Reshaping a nanobody against a bacterial nucleotidyltransferase domain

The surface this nanobody covers spans strands, loops and flanking helices, mixing aromatic and aliphatic side chains with charged ones. It belongs to a polymerase beta nucleotidyltransferase domain-containing protein from the Bacteroidota/Chlorobiota group. All structures and binding outcomes here are computed predictions, not measurements.

Target sequence: MNNQNSKFDLIRNQILNIIFRHLDKSKTTVYLFGSRAENKNGKYSDIDIGLISEEGEIPSDAYNNIVEEVNNNVETLLKIDVVDFNRVDEDFKNFALKEARL

Starting nanobody: EVQLVESGGGLVQPGGSLRLSCAASGRTSGTIMMGWYRQAPGKGRELVAGIFVRSGVTGYADSVKGRFTISRDNAKNTLYLQMNSLRPEDTAVYYCAFFVRVSPRNPGDYYLYWGQGTLVTVSS

The predicted pose of the binder on its target:
Amino acid sequence: MNNQNSKFDLIRNQILNIIFRHLDKSKTTVYLFGSRAENKNGKYSDIDIGLISEEGEIPSDAYNNIVEEVNNNVETLLKIDVVDFNRVDEDFKNFALKEARL
Amino acid sequence: EVQLVESGGGLVQPGGSLRLSCAASGRTSGTIMMGWYRQAPGKGRELVAGIFVRSGVTGYADSVKGRFTISRDNAKNTLYLQMNSLRPEDTAVYYCAFFVRVSPRNPGDYYLYWGQGTLVTVSS
């Protein structure tokens, strides 16, 4: 059962909707990094998003549109960074995959 | 345009501790990931600890988990690696690396900057 009552889940769904408007859902894996729970000060961490396309490096126009729409259309004060994992060091990518969950 | 200078390496007994520092200067504002790599004699370079700048999420190679801690001081633009319970197999040259966006016009383009390395020797 997918319960969408948390603020983080709403933000996540907005981000996913934006990404899949520009990239093929069946060929793209999205990883989110950030706290899904408030820390001891009642705050969530800012968010890193990792994208892996089976088609290789994401074209610049699609990437730029995703970044623009994430910054403009996601209802949050959290800062969001979007990273194409096909452009980063392989060790860093593999490292991130161990620490992230969908 | 980014310069990284490591320090804190040296000779230490097994079971000892060292703290590595990486002082960064230049145009670091686009940094998205930072890490510590090491290269032992006759081996390839491996990432041992990393941090994602925006979220603060950290991760570690299995061989160092529970013994090494990556941290940073944003005000001083410095990355740290605290290494505890050191073992002879930790002997290596340690490099810090910053993964930095090249420009706002091409936000998907990154450049990987390296320091010159600091030698850690763990020997009885």

Numbering runs sequentially along each chain, not by an antibody scheme. Every swap is in the binder, and each design is built on and compared with the running best, initially the starting nanobody.

What comes of swapping glycine 50 to tyrosine and glycine 108 to alanine? In CDR2, Gly50 grazes target Phe92 and Phe95; in CDR3, the Gly108 backbone hydrogen-bonds to target Arg87. The design ranks worse. It has no reliable placement on the target, perhaps because the tyrosine crowds those rings, though either swap could be responsible.

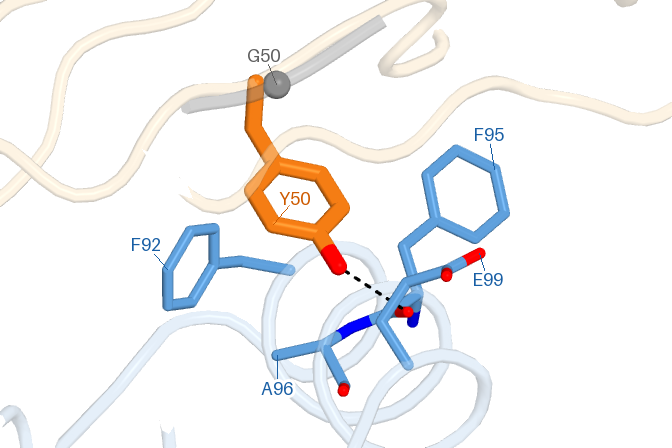
Glycine 50 to tyrosine, with the old residue gray, the new one orange, and target Phe92, Phe95, Ala96 and Glu99 blue. Here and below, any dashes link polar atoms that lie close in one sampled model; the description keeps to bonds found in a majority of the models.

How do glycine 108 to threonine and tyrosine 110 to methionine fare? Gly108 bonds to target Arg87, while Tyr110 lies against target Val83, Arg87 and Val88. The ranking hardly moves, and neither swap is kept. Thr108 meets target Ser60, Tyr63 and Arg87, Met110 touches only Arg87, and binder Asp109 loses its salt bridge to that arginine. Gains and losses may cancel.

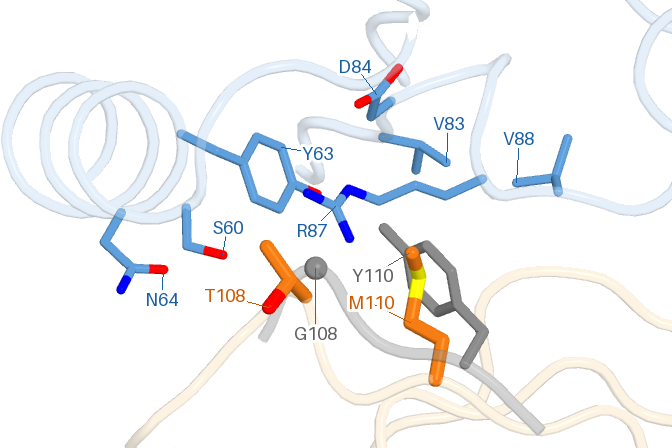
Tyrosine 110 to methionine and glycine 108 to threonine, near target Ser60, Tyr63, Val83 and Arg87.

What about tyrosine 110 to threonine alone, removing the ring from target Val83, Arg87 and Val88? This ranks about the same and is set aside. Thr110 makes no lasting contact and the binder's Asp109 bridge disappears, while framework Tyr37 gains target Asp91. The ring appears dispensable here.

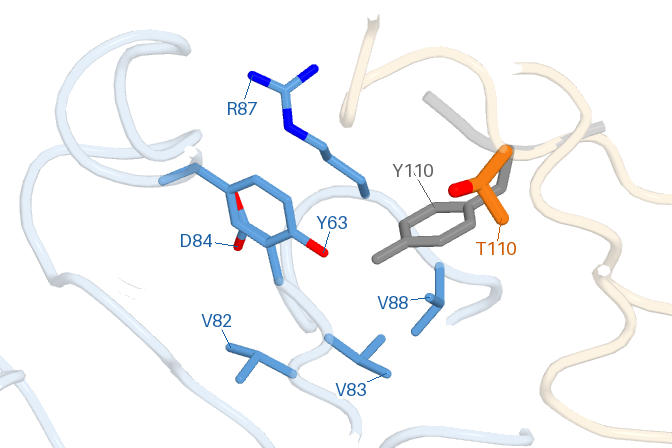
Tyrosine 110 to threonine, beside target Val83, Arg87 and Val88.

What does glycine 35 to serine do in CDR1, where the glycine just brushes target Phe92? It ranks worse. No dependable complex emerges, possibly because even a small side chain lacks room there.

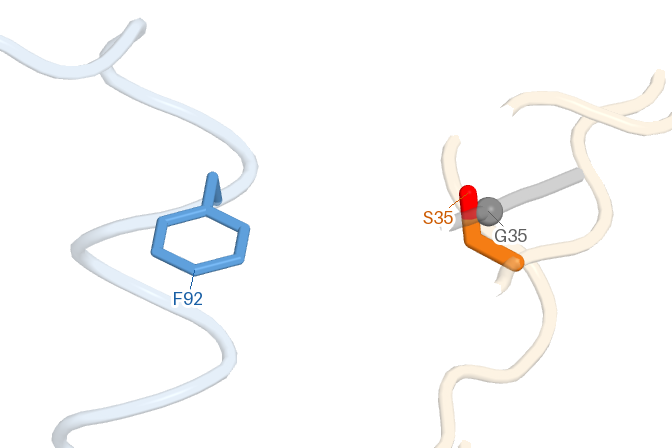
Glycine 35 to serine, near target Phe92.

What follows from phenylalanine 52 to arginine with glycine 59 to tyrosine? In CDR2, Phe52 rests on target Phe85 and Ala96, and Gly59 skims target Phe95. The pair ranks far worse, and its placement is uncertain. Burying a charge in a hydrophobic patch could be costly, as could added bulk beside Phe95.

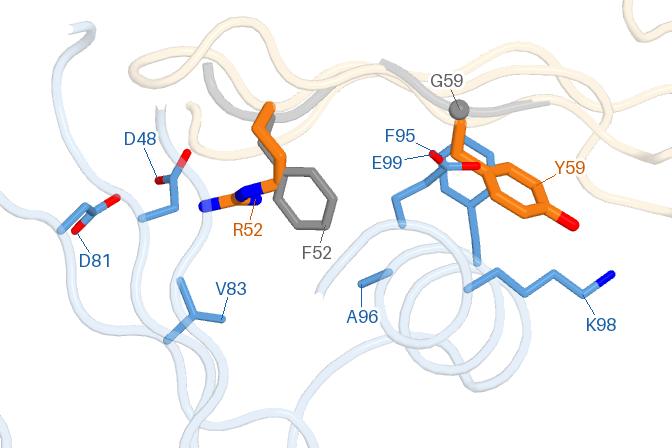
Phenylalanine 52 to arginine and glycine 59 to tyrosine, laid onto the earlier pose near target Asp48, Phe95 and Ala96.

How do arginine 101 to glutamine and arginine 105 to serine affect CDR3? Arg101 forms a salt bridge with target Asp81 and hydrogen-bonds to target Tyr63 and the Val82 backbone; Arg105 scarcely reaches target Asn64. The design ranks about level and is not kept. Gln101 only grazes Tyr63, Ser105 has no steady partner, and the binder's Asp109 bridge is lost. Binder Arg54 now pairs with Asp81, which may compensate.

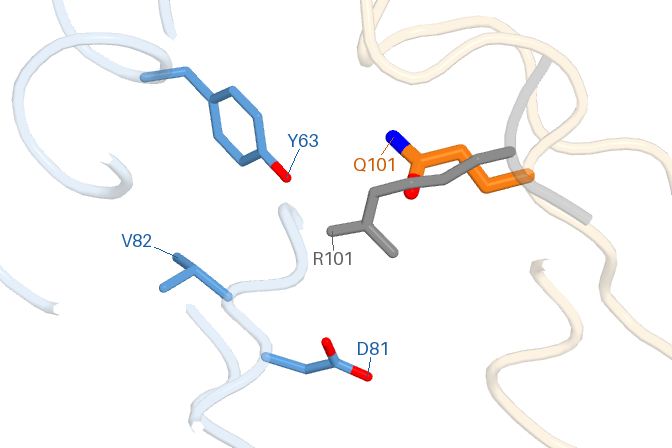
Arginine 101 to glutamine, with target Tyr63, Asp81 and Val82.

What does glycine 50 to tyrosine do by itself, at the glycine's light contact with target Phe92 and Phe95? It ranks far worse, with no trustworthy pose. The tyrosine is therefore harmful on its own, probably because its rigid ring cannot fit the gap.

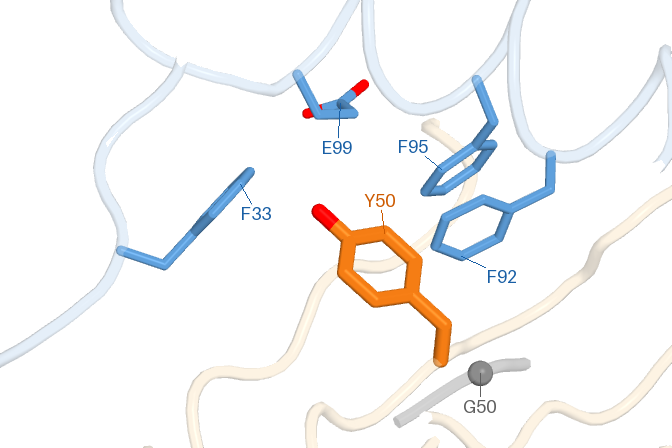
Glycine 50 to tyrosine, among target Phe33, Phe92, Phe95 and Glu99.

What comes of valine 57 to phenylalanine with glycine 108 to glutamine? Val57 in CDR2 touches target Glu99, and Gly108 has its backbone bond to target Arg87. This design ranks better and becomes the running best. Phe57 reaches target Phe33 and Ala96 as well as Glu99, while Gln108 lies along target Ser60, Tyr63 and Arg87. Binder Ser55 gains target Ile47, and binder Pro107 leaves target Asn64. Both larger side chains plausibly cover unused surface, so neither gets sole credit.

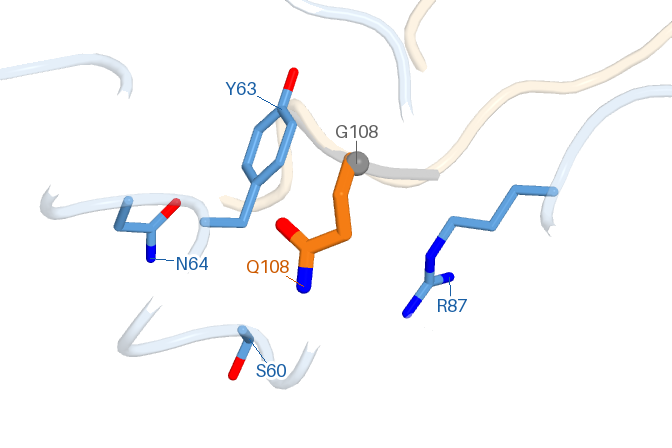
Glycine 108 to glutamine, beside target Ser60, Tyr63, Asn64 and Arg87.

How do serine 55 to aspartate and tyrosine 110 to aspartate fare? Ser55 in CDR2 nestles against target Phe33, Ile47 and Asp48, hydrogen-bonding to Asp48 through both backbone and side chain; Tyr110 covers target Val83, Arg87 and Val88. Together they rank far worse. The binder cannot be placed reliably, and repulsion between its Asp55 and target Asp48 is one plausible cause.

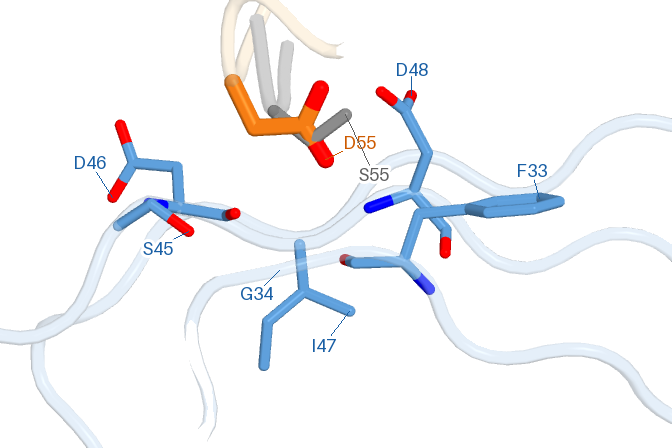
Serine 55 to aspartate, laid onto the earlier pose near target Phe33, Asp46, Ile47 and Asp48.

What about isoleucine 32 to asparagine with serine 55 to tyrosine? Ile32 in CDR1 sits on target Val83, and Ser55 bonds to target Asp48. The result ranks far worse and lacks a convincing pose. Tyrosine may overfill the serine's niche, and polar asparagine may suit the valine poorly.

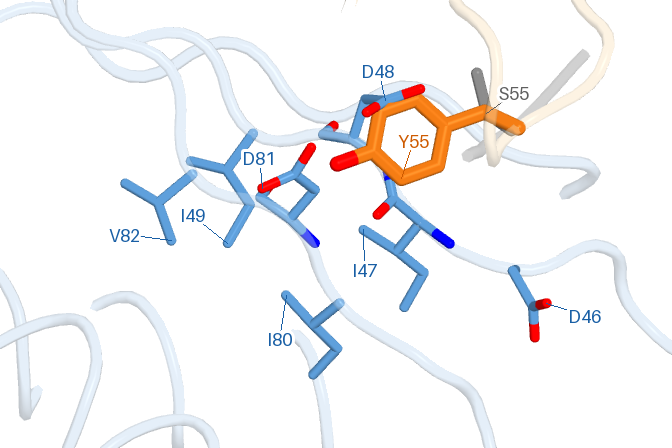
Serine 55 to tyrosine, laid onto the earlier pose near target Ile47, Asp48 and Asp81.

What happens with methionine 33 to serine and serine 55 to leucine? Met33 in CDR1 leans on target Val88 and Phe92, while Ser55 holds target Asp48. This too ranks far worse, leaving the contacts uncertain. Losing hydrophobic bulk at 33, losing the hydroxyl at 55, or both could explain it.

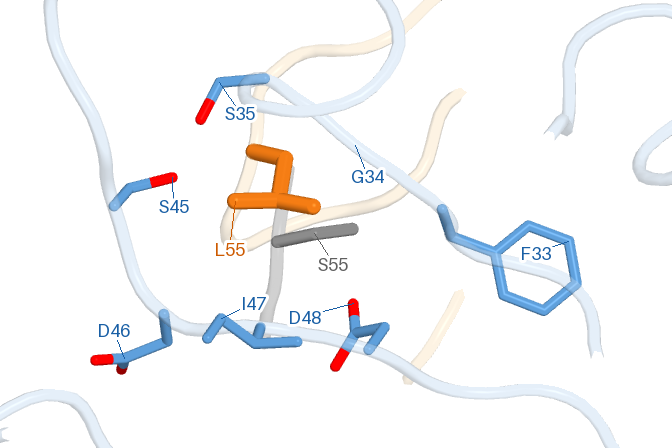
Serine 55 to leucine, beside target Phe33, Asp46, Ile47 and Asp48.

How does glycine 50 to methionine fare, where the glycine skims target Phe92 and Phe95? The ranking is essentially unchanged, so the running best stays. Met50 settles against both rings and target Ala96, and binder Tyr37 gains target Asp91, but binder Phe52 loses a contact with Phe92. The new packing may merely replace the old.

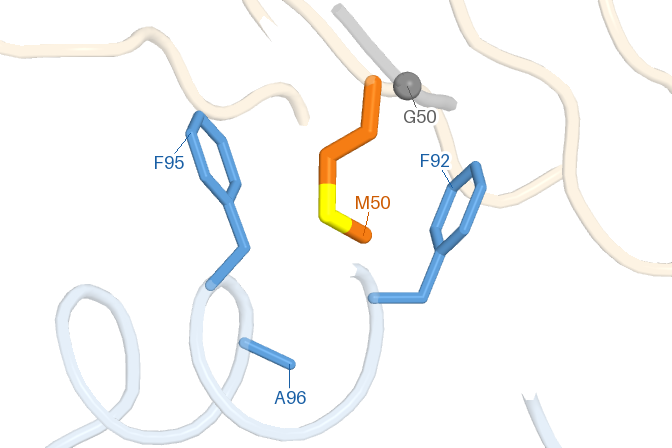
Glycine 50 to methionine, with target Phe92, Phe95 and Ala96.

What does tyrosine 110 to arginine do to the ring's site on target Val83, Arg87 and Val88? The design ranks far worse, and no clear binding arrangement is predicted. Since threonine is tolerated here, a positive charge beside Arg87 is a likelier cause than the missing ring.

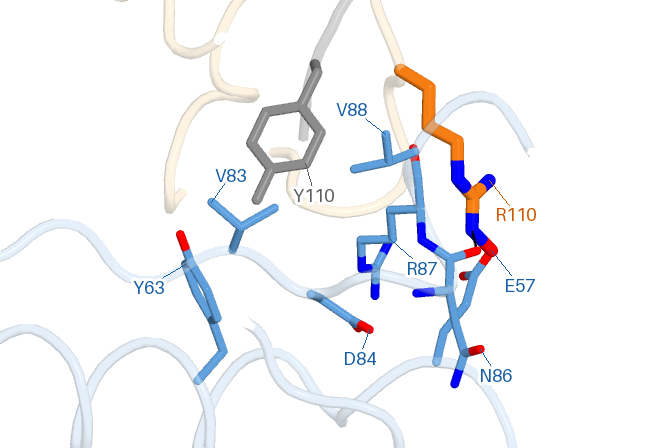
Tyrosine 110 to arginine, near target Val83, Asp84, Arg87 and Val88.

What follows from methionine 33 to isoleucine and phenylalanine 57 to isoleucine? Met33 touches target Val88 and Phe92, and Phe57 spans target Phe33, Ala96 and Glu99. The combination ranks far worse. Ile33 keeps only Phe92, and Ile57 meets target Phe33 and Gly34 alone. Binder Phe52 and Ser55 also lose target Phe92 and Ile47, respectively. The shorter, branched side chains seem to lack reach.

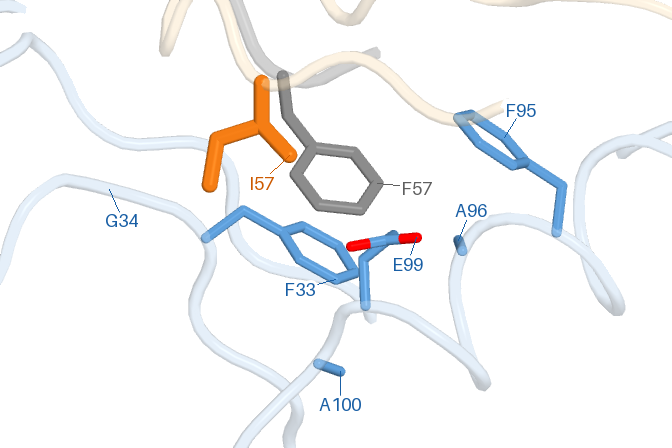
Phenylalanine 57 to isoleucine, near target Phe33, Gly34, Ala96 and Glu99.

What about methionine 33 to alanine alone, at the contact with target Val88 and Phe92? It ranks worse. Ala33 retains Phe92 but loses Val88, suggesting that methionine's length helps fill this hydrophobic spot.

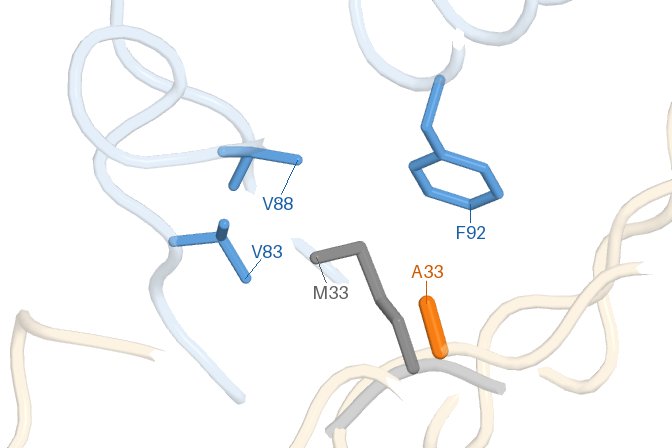
Methionine 33 to alanine, beside target Val83, Val88 and Phe92.

How do phenylalanine 99 to leucine and proline 107 to leucine fare? In CDR3, Phe99 contacts target Val88, Asp89 and Phe92, and Pro107 rests on target Tyr63. The pair ranks better and is carried forward. Leu99 keeps only Val88, and Leu107 stays on Tyr63. Elsewhere, binder Met33 gains target Phe85, binder Tyr37 gains target Asp91, and binder Arg54 bridges to target Asp46, while binder Phe52 loses Phe92. The local contacts do not explain the gain; the binder may settle differently as a whole.

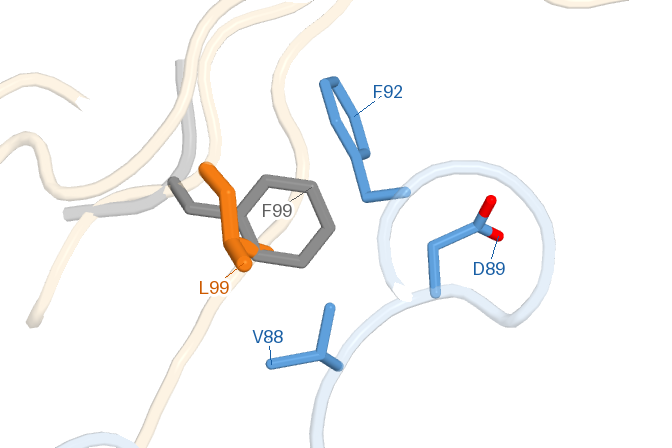
Phenylalanine 99 to leucine, with target Val88, Asp89 and Phe92.

What does glycine 50 to methionine do in this setting, with the glycine still grazing target Phe92 and Phe95? It ranks better and joins the running best. Met50 again lies against both rings and target Ala96. Binder Ala61 and Leu112 gain Phe95 and Phe92, respectively, while binder Met33 loses target Phe85. A flexible chain probably fits where tyrosine cannot, and this time binder Phe52 has no Phe92 contact to give up, which may explain the different outcome.

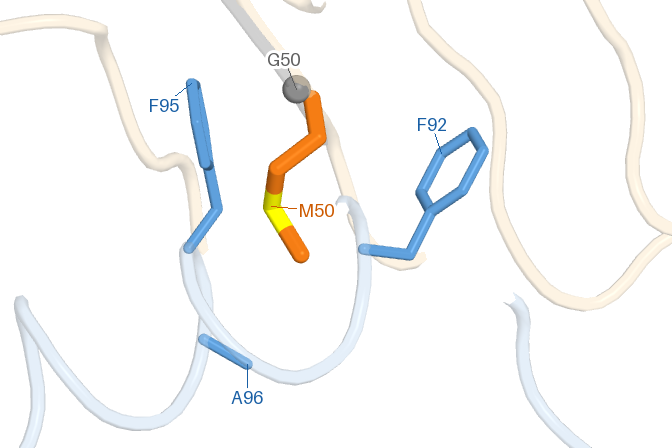
Glycine 50 to methionine, beside target Phe92, Phe95 and Ala96.

What comes of arginine 101 to lysine, given the arginine's bonds to target Tyr63, Asp81 and Val82? It ranks far worse. Lys101 finds no steady partner, and binder Arg54 moves its bridge from target Asp46 to Asp81. Binder Ser55 and Gln108 lose packing against target Asp48 and Ser60, respectively. Because an earlier design tolerates glutamine here, these wider shifts may matter more than the lost arginine bonds alone.

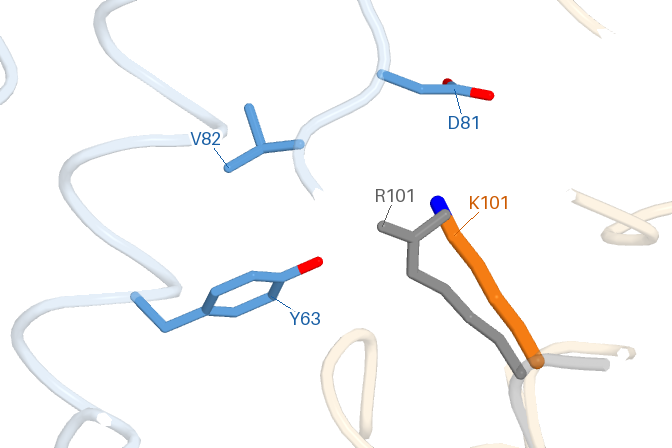
Arginine 101 to lysine, with target Tyr63, Asp81 and Val82.

The best design overall carries Met50, Phe57, Leu99, Leu107 and Gln108. It ranks far better than the start, and its interface is predicted with confidence.

Final sequence: EVQLVESGGGLVQPGGSLRLSCAASGRTSGTIMMGWYRQAPGKGRELVAMIFVRSGFTGYADSVKGRFTISRDNAKNTLYLQMNSLRPEDTAVYYCAFLVRVSPRNLQDYYLYWGQGTLVTVSS

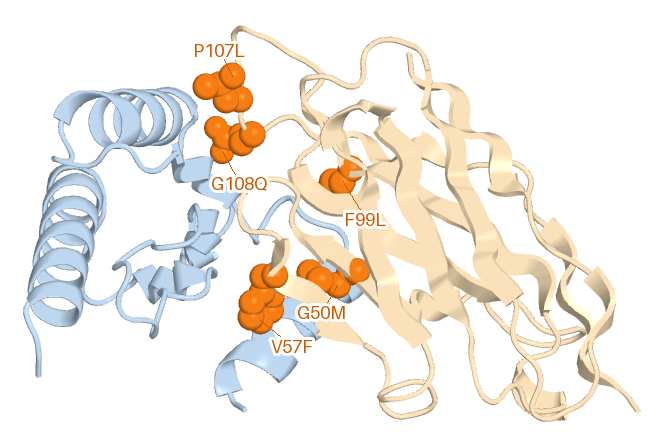
The final complex, with the target pale blue, the binder pale orange, and side chains that differ from the start as orange spheres.

What does this target want from a binder? The predictions favor hydrophobic cover over target Phe33, Phe92, Phe95 and Ala96, supplied by binder Leu47, long flexible methionines at 33 and 50, and aromatic rings at 52 and 57. They also favor a small hydrogen-bonding Ser55 against target Asp48, although every swap there comes paired with another. In CDR3, they favor Leu99 on target Val88, Leu107 and Gln108 around target Tyr63, and arginine over lysine at 101.

The predictions argue against tyrosine at binder position 50, serine in place of Gly35, a shortened side chain at 33 and arginine at 110, although uncharged replacements at 110 are tolerated. Less certainly, they disfavor charge at 52 and bulk or negative charge at 55.